Edits to a minibinder against a DUF2971 domain-containing protein

The target, a DUF2971 domain-containing protein from Pseudoduganella (possibly one domain of it): MDPAYLYKYRPFTSECDIEFTRQIVCDNTIYFAPPCTFNDPFDSRPAFSFDAPFDEMKAYYRRMCSKQMPELTERACEEELEKILADPATDLRTPQGQQKIQQLHSRILAEEVGVLCLSSERDHILMWSHYADCHKGVCLRFDPRAAFLRDARPIGYESRRELVNPFRDGDEDMAAKTFLMKSRHWLYEGEWRAIRYEGPGPVAFEPEALTGIVLGANAS

The starting binder, 67 residues long: MKKDKEDSEERLDEVLEQFLKRVIRVFFDFFGSGDSDGSSSSSLIFLLIFYLDFYFLMFAFFFRKKK

This is the structural model for those sequences.
């Protein structure tokens, strides 16, 4: 269910960490970070599967061609598909094609999307240990109804890494597998994520969105 | 209030447009800088359509109602 609050655990020992917290508290500005800074190396870096019946794959390409290039005849679309399938660098069934598309996707996600991670868990010893500099940091409490959190989504937790299959997955599954999925080992986090499609960067928020600050037990 | 919501939706459309332009730029930087395959130009456009559709759907999931 929707949590009463969302929490951001922050380190608070280096000058850089202190300045990031000062910006949140004093300037009402919070940073959405690139996914490559996350603690799970596979987080927000989906692997693709292109395992689908050949007819389903071709049906997908025909639909996309018809939708995006309606001026092409069905025969012209088939000719373009044949060219893609003849070139290992563009044929998504080949290791070369899959490697290129995976590298491109990873680059887009790493550089062009910003993510803010929050927790529904108010006072969890592992959250303090992992994200608040071993209890030397702070925990910032936010109203989840704030504008910058309106589209935040809870993380799903799975025992296995799920692959994104563009030919078979629906919209919701593709998005969840990309941004909203973590291993069950992290279930204690109660994580929620907001996405910034302008890329990584600072976001201003209403001052009343920050409803509390908790200092860690070992904070100086 | 209705004006603020309409302005927010217009801004969200602009955000989507700018995001997809960056996807296009990254796509062609990635494939174009190493592209020595003259017959692959139309194949690259088809792959681009695939990517644009993928990222459009992801954006719609997070920021617009799916009906």
């Amino acid at each position: 269910m929707d949590p009463a609050y969302l929490y951001k655990y922050r380190p608070f020992t280096s000058e850089c960490d202190i300045e990031f917290t000062r910006q949140i508290v004093c300037d009402n500005t919070i940073y959405f970070a690139p996914p490559c800074t996350f603690n799970d190396p596979f987080d927000s870096r989906p692997a693709f599967s292109f395992d689908a019946p050949f007819d389903e794959m071709k049906a997908y390409y025909r639909r996309m061609c018809s939708k995006q290039m309606p001026e092409l005849t069905e025969r012209a679309c088939e000719e373009e598909l044949e060219k893609i399938l003849a070139d290992p660098a563009t044929d998504l069934r080949t290791p070369q094609g899959q490697q290129k598309i995976q590298q491109l996707h990873s680059r887009i996600l790493a550089e062009e999307v910003g993510v803010l991670c929050l927790s529904s868990e108010r006072d969890h010893i592992l959250m303090w240990s992992h994200y608040a500099d071993c209890h030397k940091g702070v925990c910032l409490r936010f109203d989840p109804r704030a504008a910058f959190l309106r589209d935040a989504r809870p993380i799903g937790y799975e025992s296995r890494r799920e692959l994104v299959n563009p030919f078979r997955d629906g919209d919701e599954d593709m998005a969840a597998k990309t941004f909203l999925m973590k291993s069950r080992h992290w279930l204690y986090e109660g994580e929620w994520r907001a996405i910034r499609y302008e890329g990584p960067g600072p976001v201003a928020f209403e001052p009343e969105a920050l409803t509390g600050i908790v200092l860690g037990a070992n904070a100086s | 209030m209705k004006k603020d919501k309409e302005d927010s939706e217009e801004r969200l459309d602009e955000v989507l447009e700018q995001f997809l332009k960056r996807v296009i730029r990254v796509f062609f930087d990635f494939f174009g800088s190493g592209d020595s395959d003259g017959s692959s130009s139309s194949s690259l456009i088809f792959l681009l359509i695939f990517y644009l559709d993928f990222y459009f759907l992801m954006f719609a999931f997070f920021f617009r109602k799916k009906k």

The site is largely helical. Binder helix 1 lies against target L104, I108 and Y197, near the acidic E112 and E198. Binder helix 2 runs from target E80 and M64, past H105, to F179 and R153.

All structures and outcomes here come from computation, and none from an assay. Each round edits the template, the best design so far, which at first is the starting binder.

Round 1. With F46L and F62D, the binder likely ranks alongside the template, which is kept. L46 retains the packing of F46 on target C65, E80 and I84. D62 gives up target F179, L180 and I195 but hydrogen-bonds to Y197, which may compensate.

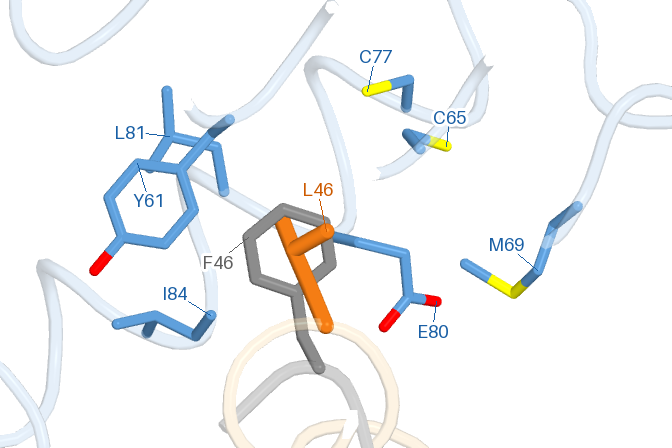
F46L, with the old side chain gray, the new one orange, and target residues including Y61, C65, E80 and I84 blue. Here and below, any dashes link polar atoms that lie close in one sampled model; the description keeps to bonds found in a majority of the models.

Round 2. The V26K variant is predicted to bind the target better. Valine offered only packing, against target L104, R107, I108 and E112. Lysine keeps most of that and forms salt bridges with target E111 and E112. Its long stem and charged tip probably suit this boundary between nonpolar and acidic surface. V26K enters the template.

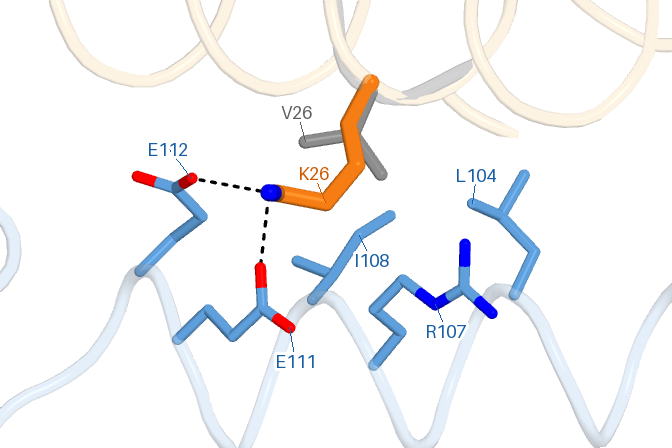
V26K beside target I108, E111 and E112.

Round 3. Y55F keeps predicted affinity about at the template's level and is not adopted. The ring still rests on target H105 and I108, but its hydrogen bond to H105 is gone. Binder Y51 now bonds to that histidine, perhaps making the hydroxyl dispensable.

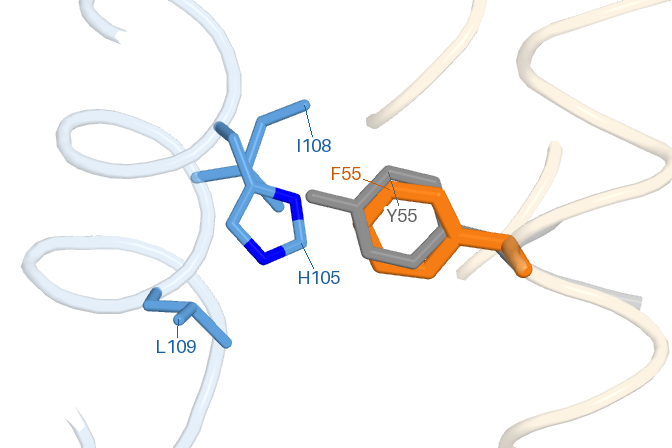
Y55F beside target H105, I108 and L109.

Round 4. There is reason to expect that F31I and F59W make binding weaker, and both are dropped. F31 lay against target K100 and L104, whereas I31 finds no lasting partner. W59 sits on target Y197 as F59 did. Lost packing at 31 is a plausible cause, though neither edit is tested alone.

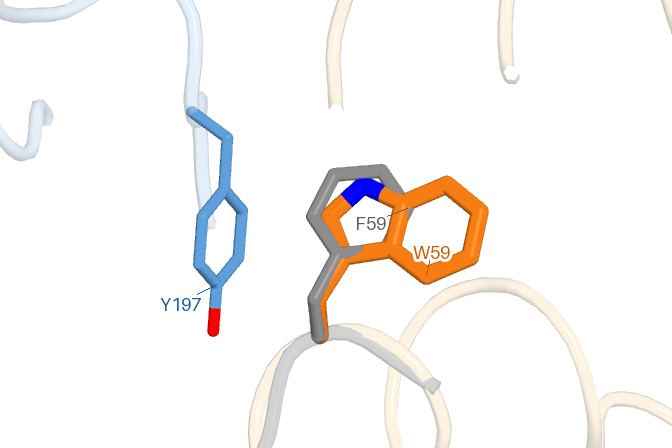
F59W beside target Y197.

Round 5. When S43A is introduced, the modelled complex is about as tight, and the template stands. Serine touched target T90, while alanine touches I84, apparently an even trade.

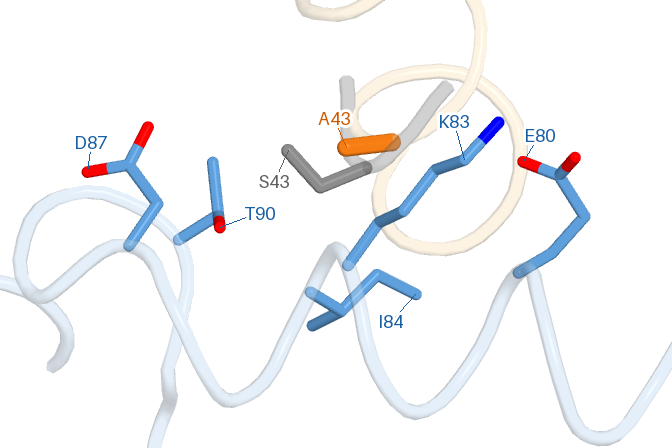
S43A near target I84, D87 and T90.

Round 6. For K65P, the computed effect on binding is neutral, and the edit is left out. Proline in the binder's tail loses the lysine's packing on target R153 but also removes a positive charge beside it. The two effects may cancel.

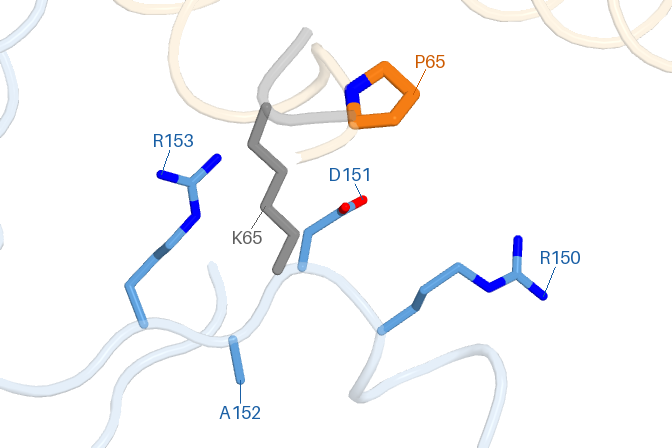
K65P near target D151 and R153.

Round 7. With V23Y and F27G, the binder likely ranks far below the template, so neither is kept. V23 and F27 covered target I108 and L104. The variant cannot be placed reliably, leaving no new contacts to interpret. Tyrosine may crowd the interface, while glycine removes a ring and tends to destabilize helices.

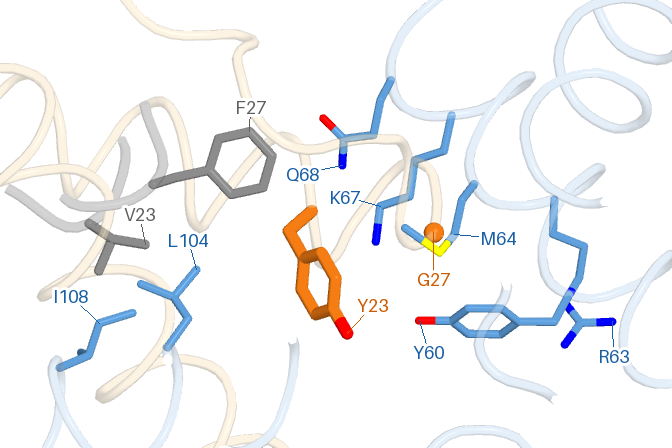
V23Y and F27G laid onto the earlier design's pose, with target residues including M64, L104 and I108.

Round 8. The variant carrying I45L and F62L is expected to bind better. L45 touches target M69, as isoleucine did. L62 keeps the ring's contacts with target F179, I195 and Y197, loses A175 and L180, and gains a backbone hydrogen bond to target R153. The smaller side chain may let the helix end settle, but the credit cannot be divided. Both edits enter the template.

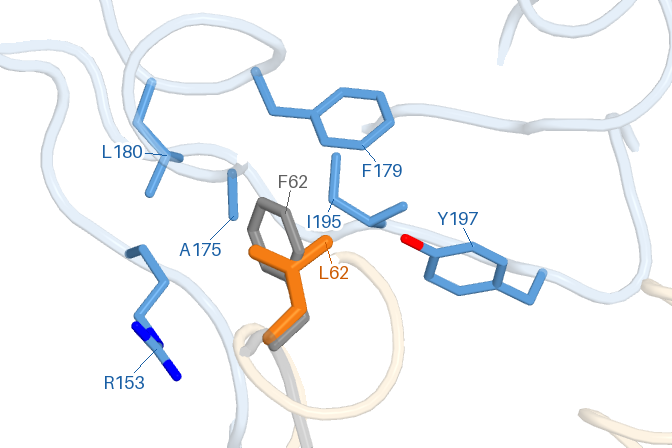
F62L among target R153, F179, I195 and Y197.

Round 9. Against the template, I49P lowers predicted affinity and is discarded. Proline meets target M64 and Q68 just as isoleucine did, but binder S42 and S43 lose their hydrogen bonds to target E80 and D87. Lacking a backbone NH, proline probably distorts this part of helix 2.

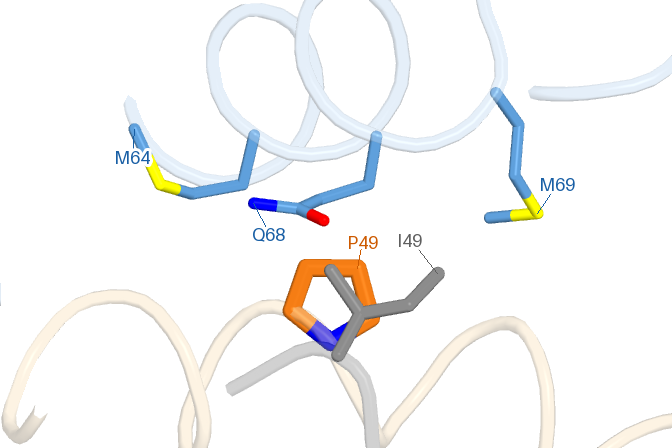
I49P beside target M64, Q68 and M69.

Round 10. F59E can be expected to make binding much weaker, so F59 stays. Phenylalanine lay on target Y197, while glutamate holds no stable contact, and binder Y51 loses its bond to the backbone of target I101. A charged group seems a poor replacement for ring-to-ring packing.

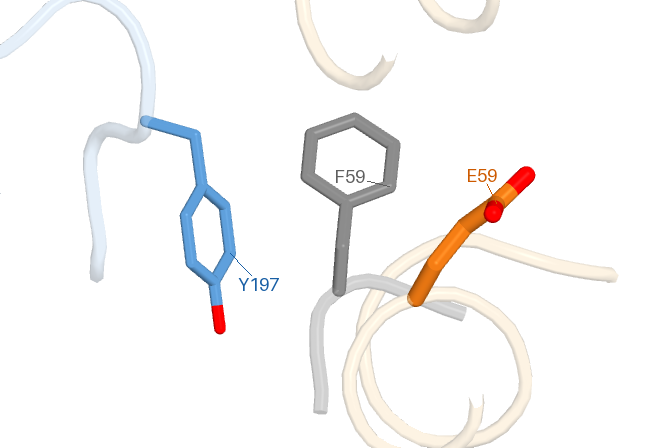
F59E with target Y197.

Round 11. When S42D and Y55R are introduced, the modelled complex is far weaker, and both are rejected. D42 replaces a hydrogen bond to target E80 with a like charge beside it. R55 leaves target H105 and I108 for a salt bridge with D171, and the binder shifts position. Repulsion, loss of the ring or both could be responsible.

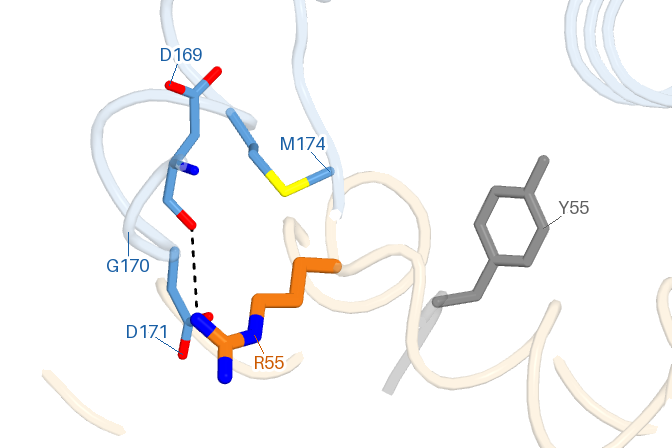
Y55R near target D169, D171 and M174, with the old binder laid onto the new pose.

Round 12. For L45R with M58V, the computed effect on binding is favorable. R45 keeps leucine's contact with target M69 and adds a salt bridge to E80. V58 stays on target A175 and F179, exchanging T178 for M174. The new charge pair may help, as may the compact valine, but neither is isolated. Both join the template.

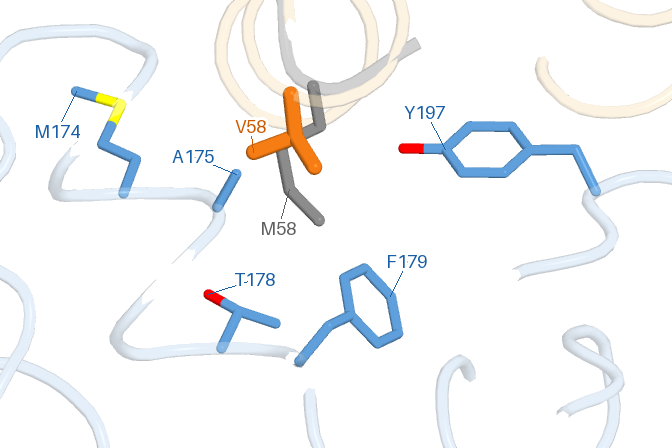
M58V among target M174, A175, T178 and F179.

Round 13. With D53N and K67N, the binder likely falls below the template, which is unchanged. N53 still touches target M64 but loses the salt bridge to target K67. The binder's own residue 67, previously without a stable contact, only grazes target D151. The lost charge pair is the likelier cause.

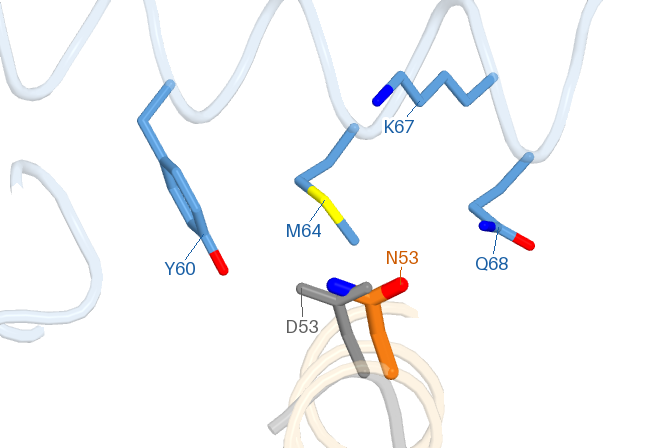
D53N near target Y60, M64 and K67.

Round 14. I49P, made on the current template, is predicted to bind far worse and is dropped. Position 49 keeps target M64, Q68 and M69, yet binder S42 and S43 lose hydrogen bonds to target E80 and T90. This again suggests a disturbed helix.

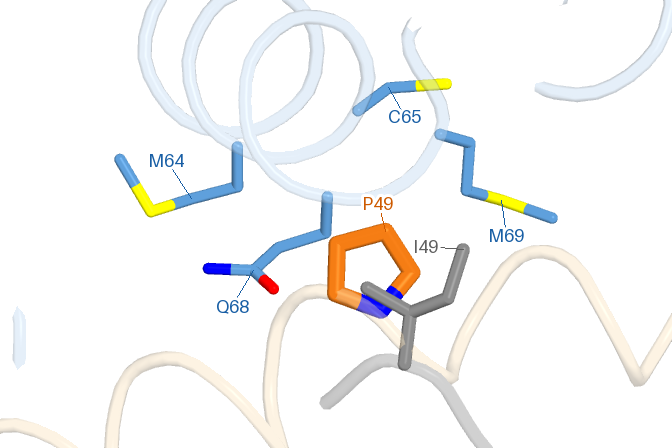
I49P beside target M64, C65, Q68 and M69.

Round 15. K66Q leaves predicted affinity near baseline and is not carried forward. Lysine only brushed target R153 and glutamine has no regular partner, so there was probably little to lose.

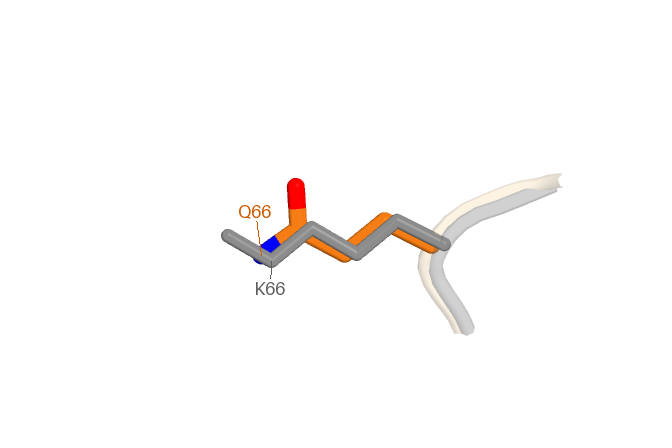
K66Q, with no target residue close enough to draw.

Round 16. There is reason to expect that F27T with I49P makes binding much weaker, and the template stands. T27 still reaches target L104. P49 keeps target M64 and M69 but loses Q68, and binder S42 again loses its bond to target E80. Proline alone also fared far worse on this template, so the threonine's effect is unclear.

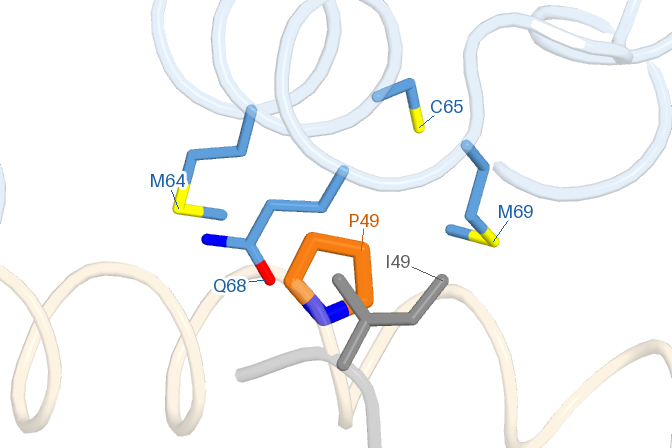
I49P with target M64, C65, Q68 and M69.

Round 17. When Y51M and D53N are introduced, the modelled complex is weaker, and neither is kept. M51 preserves packing on target I101, L104 and H105 but lacks tyrosine's hydrogen bond to the I101 backbone. N53 trades the salt bridge with target K67 for a hydrogen bond to Y60. Both D53N variants lose ground, which suggests that the charge matters without proving it.

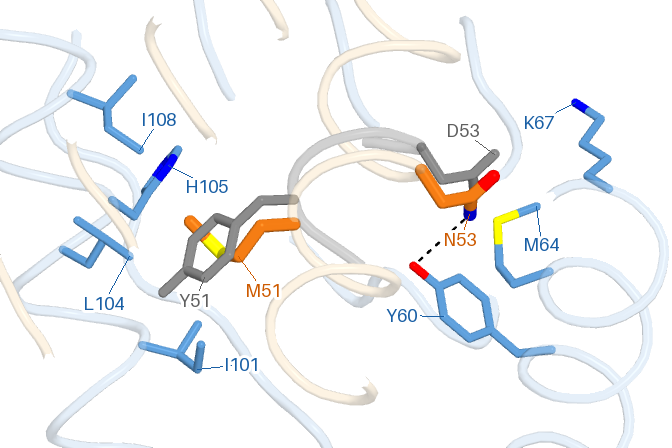
Y51M and D53N with target Y60, K67, I101 and H105.

Round 18. For K26R with L62M, the computed effect on binding is unfavorable, and both are set aside. R26 keeps the salt bridges to target E111 and E112. M62 keeps the backbone bond to target R153 and loses I195 while reaching L180 and Y197. These contacts do not clearly explain the decline.

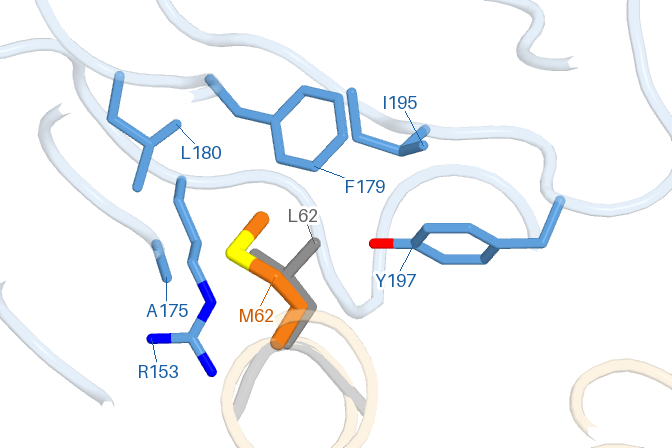
L62M among target R153, F179, L180, I195 and Y197.

The best design is the template from round 12. It differs from the start by V26K, I45R (by way of leucine), M58V and F62L, and is predicted to bind far better, with a confidently modelled interface.

Its sequence: MKKDKEDSEERLDEVLEQFLKRVIRKFFDFFGSGDSDGSSSSSLRFLLIFYLDFYFLVFAFLFRKKK

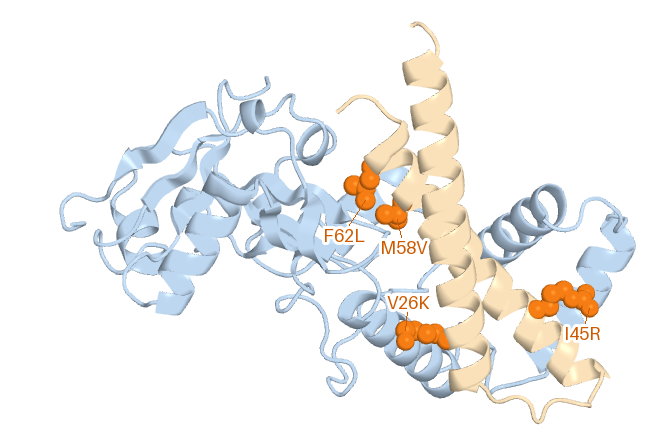
The final complex, with the target pale blue, the binder pale orange, and side chains that differ from the start as orange spheres.

The predictions favor a binder with a nonpolar, ring-rich face. Binder F19, V23, F27 and F31 cover the target stretch from K100 to V113, and Y51, F54 and Y55 gather around target H105. Position 55 accepts tyrosine or phenylalanine, and position 59 does best with phenylalanine against target Y197. Near target F179, the best design has the compact aliphatic V58 and L62, though each arrived with another edit.

Around this face, the predictions favor complementary charges: lysine at binder 26 for target E111 and E112 and, on evidence from paired edits, arginine at 45 for target E80 and aspartate at 53 for target K67. Binder positions 43, 65 and 66 tolerate the edits tried. The clearest things to avoid are proline at 49 and an acidic residue at 59. Paired edits also warn against an acid at 42, arginine at 55, and combining a bulky residue at 23 with glycine at 27.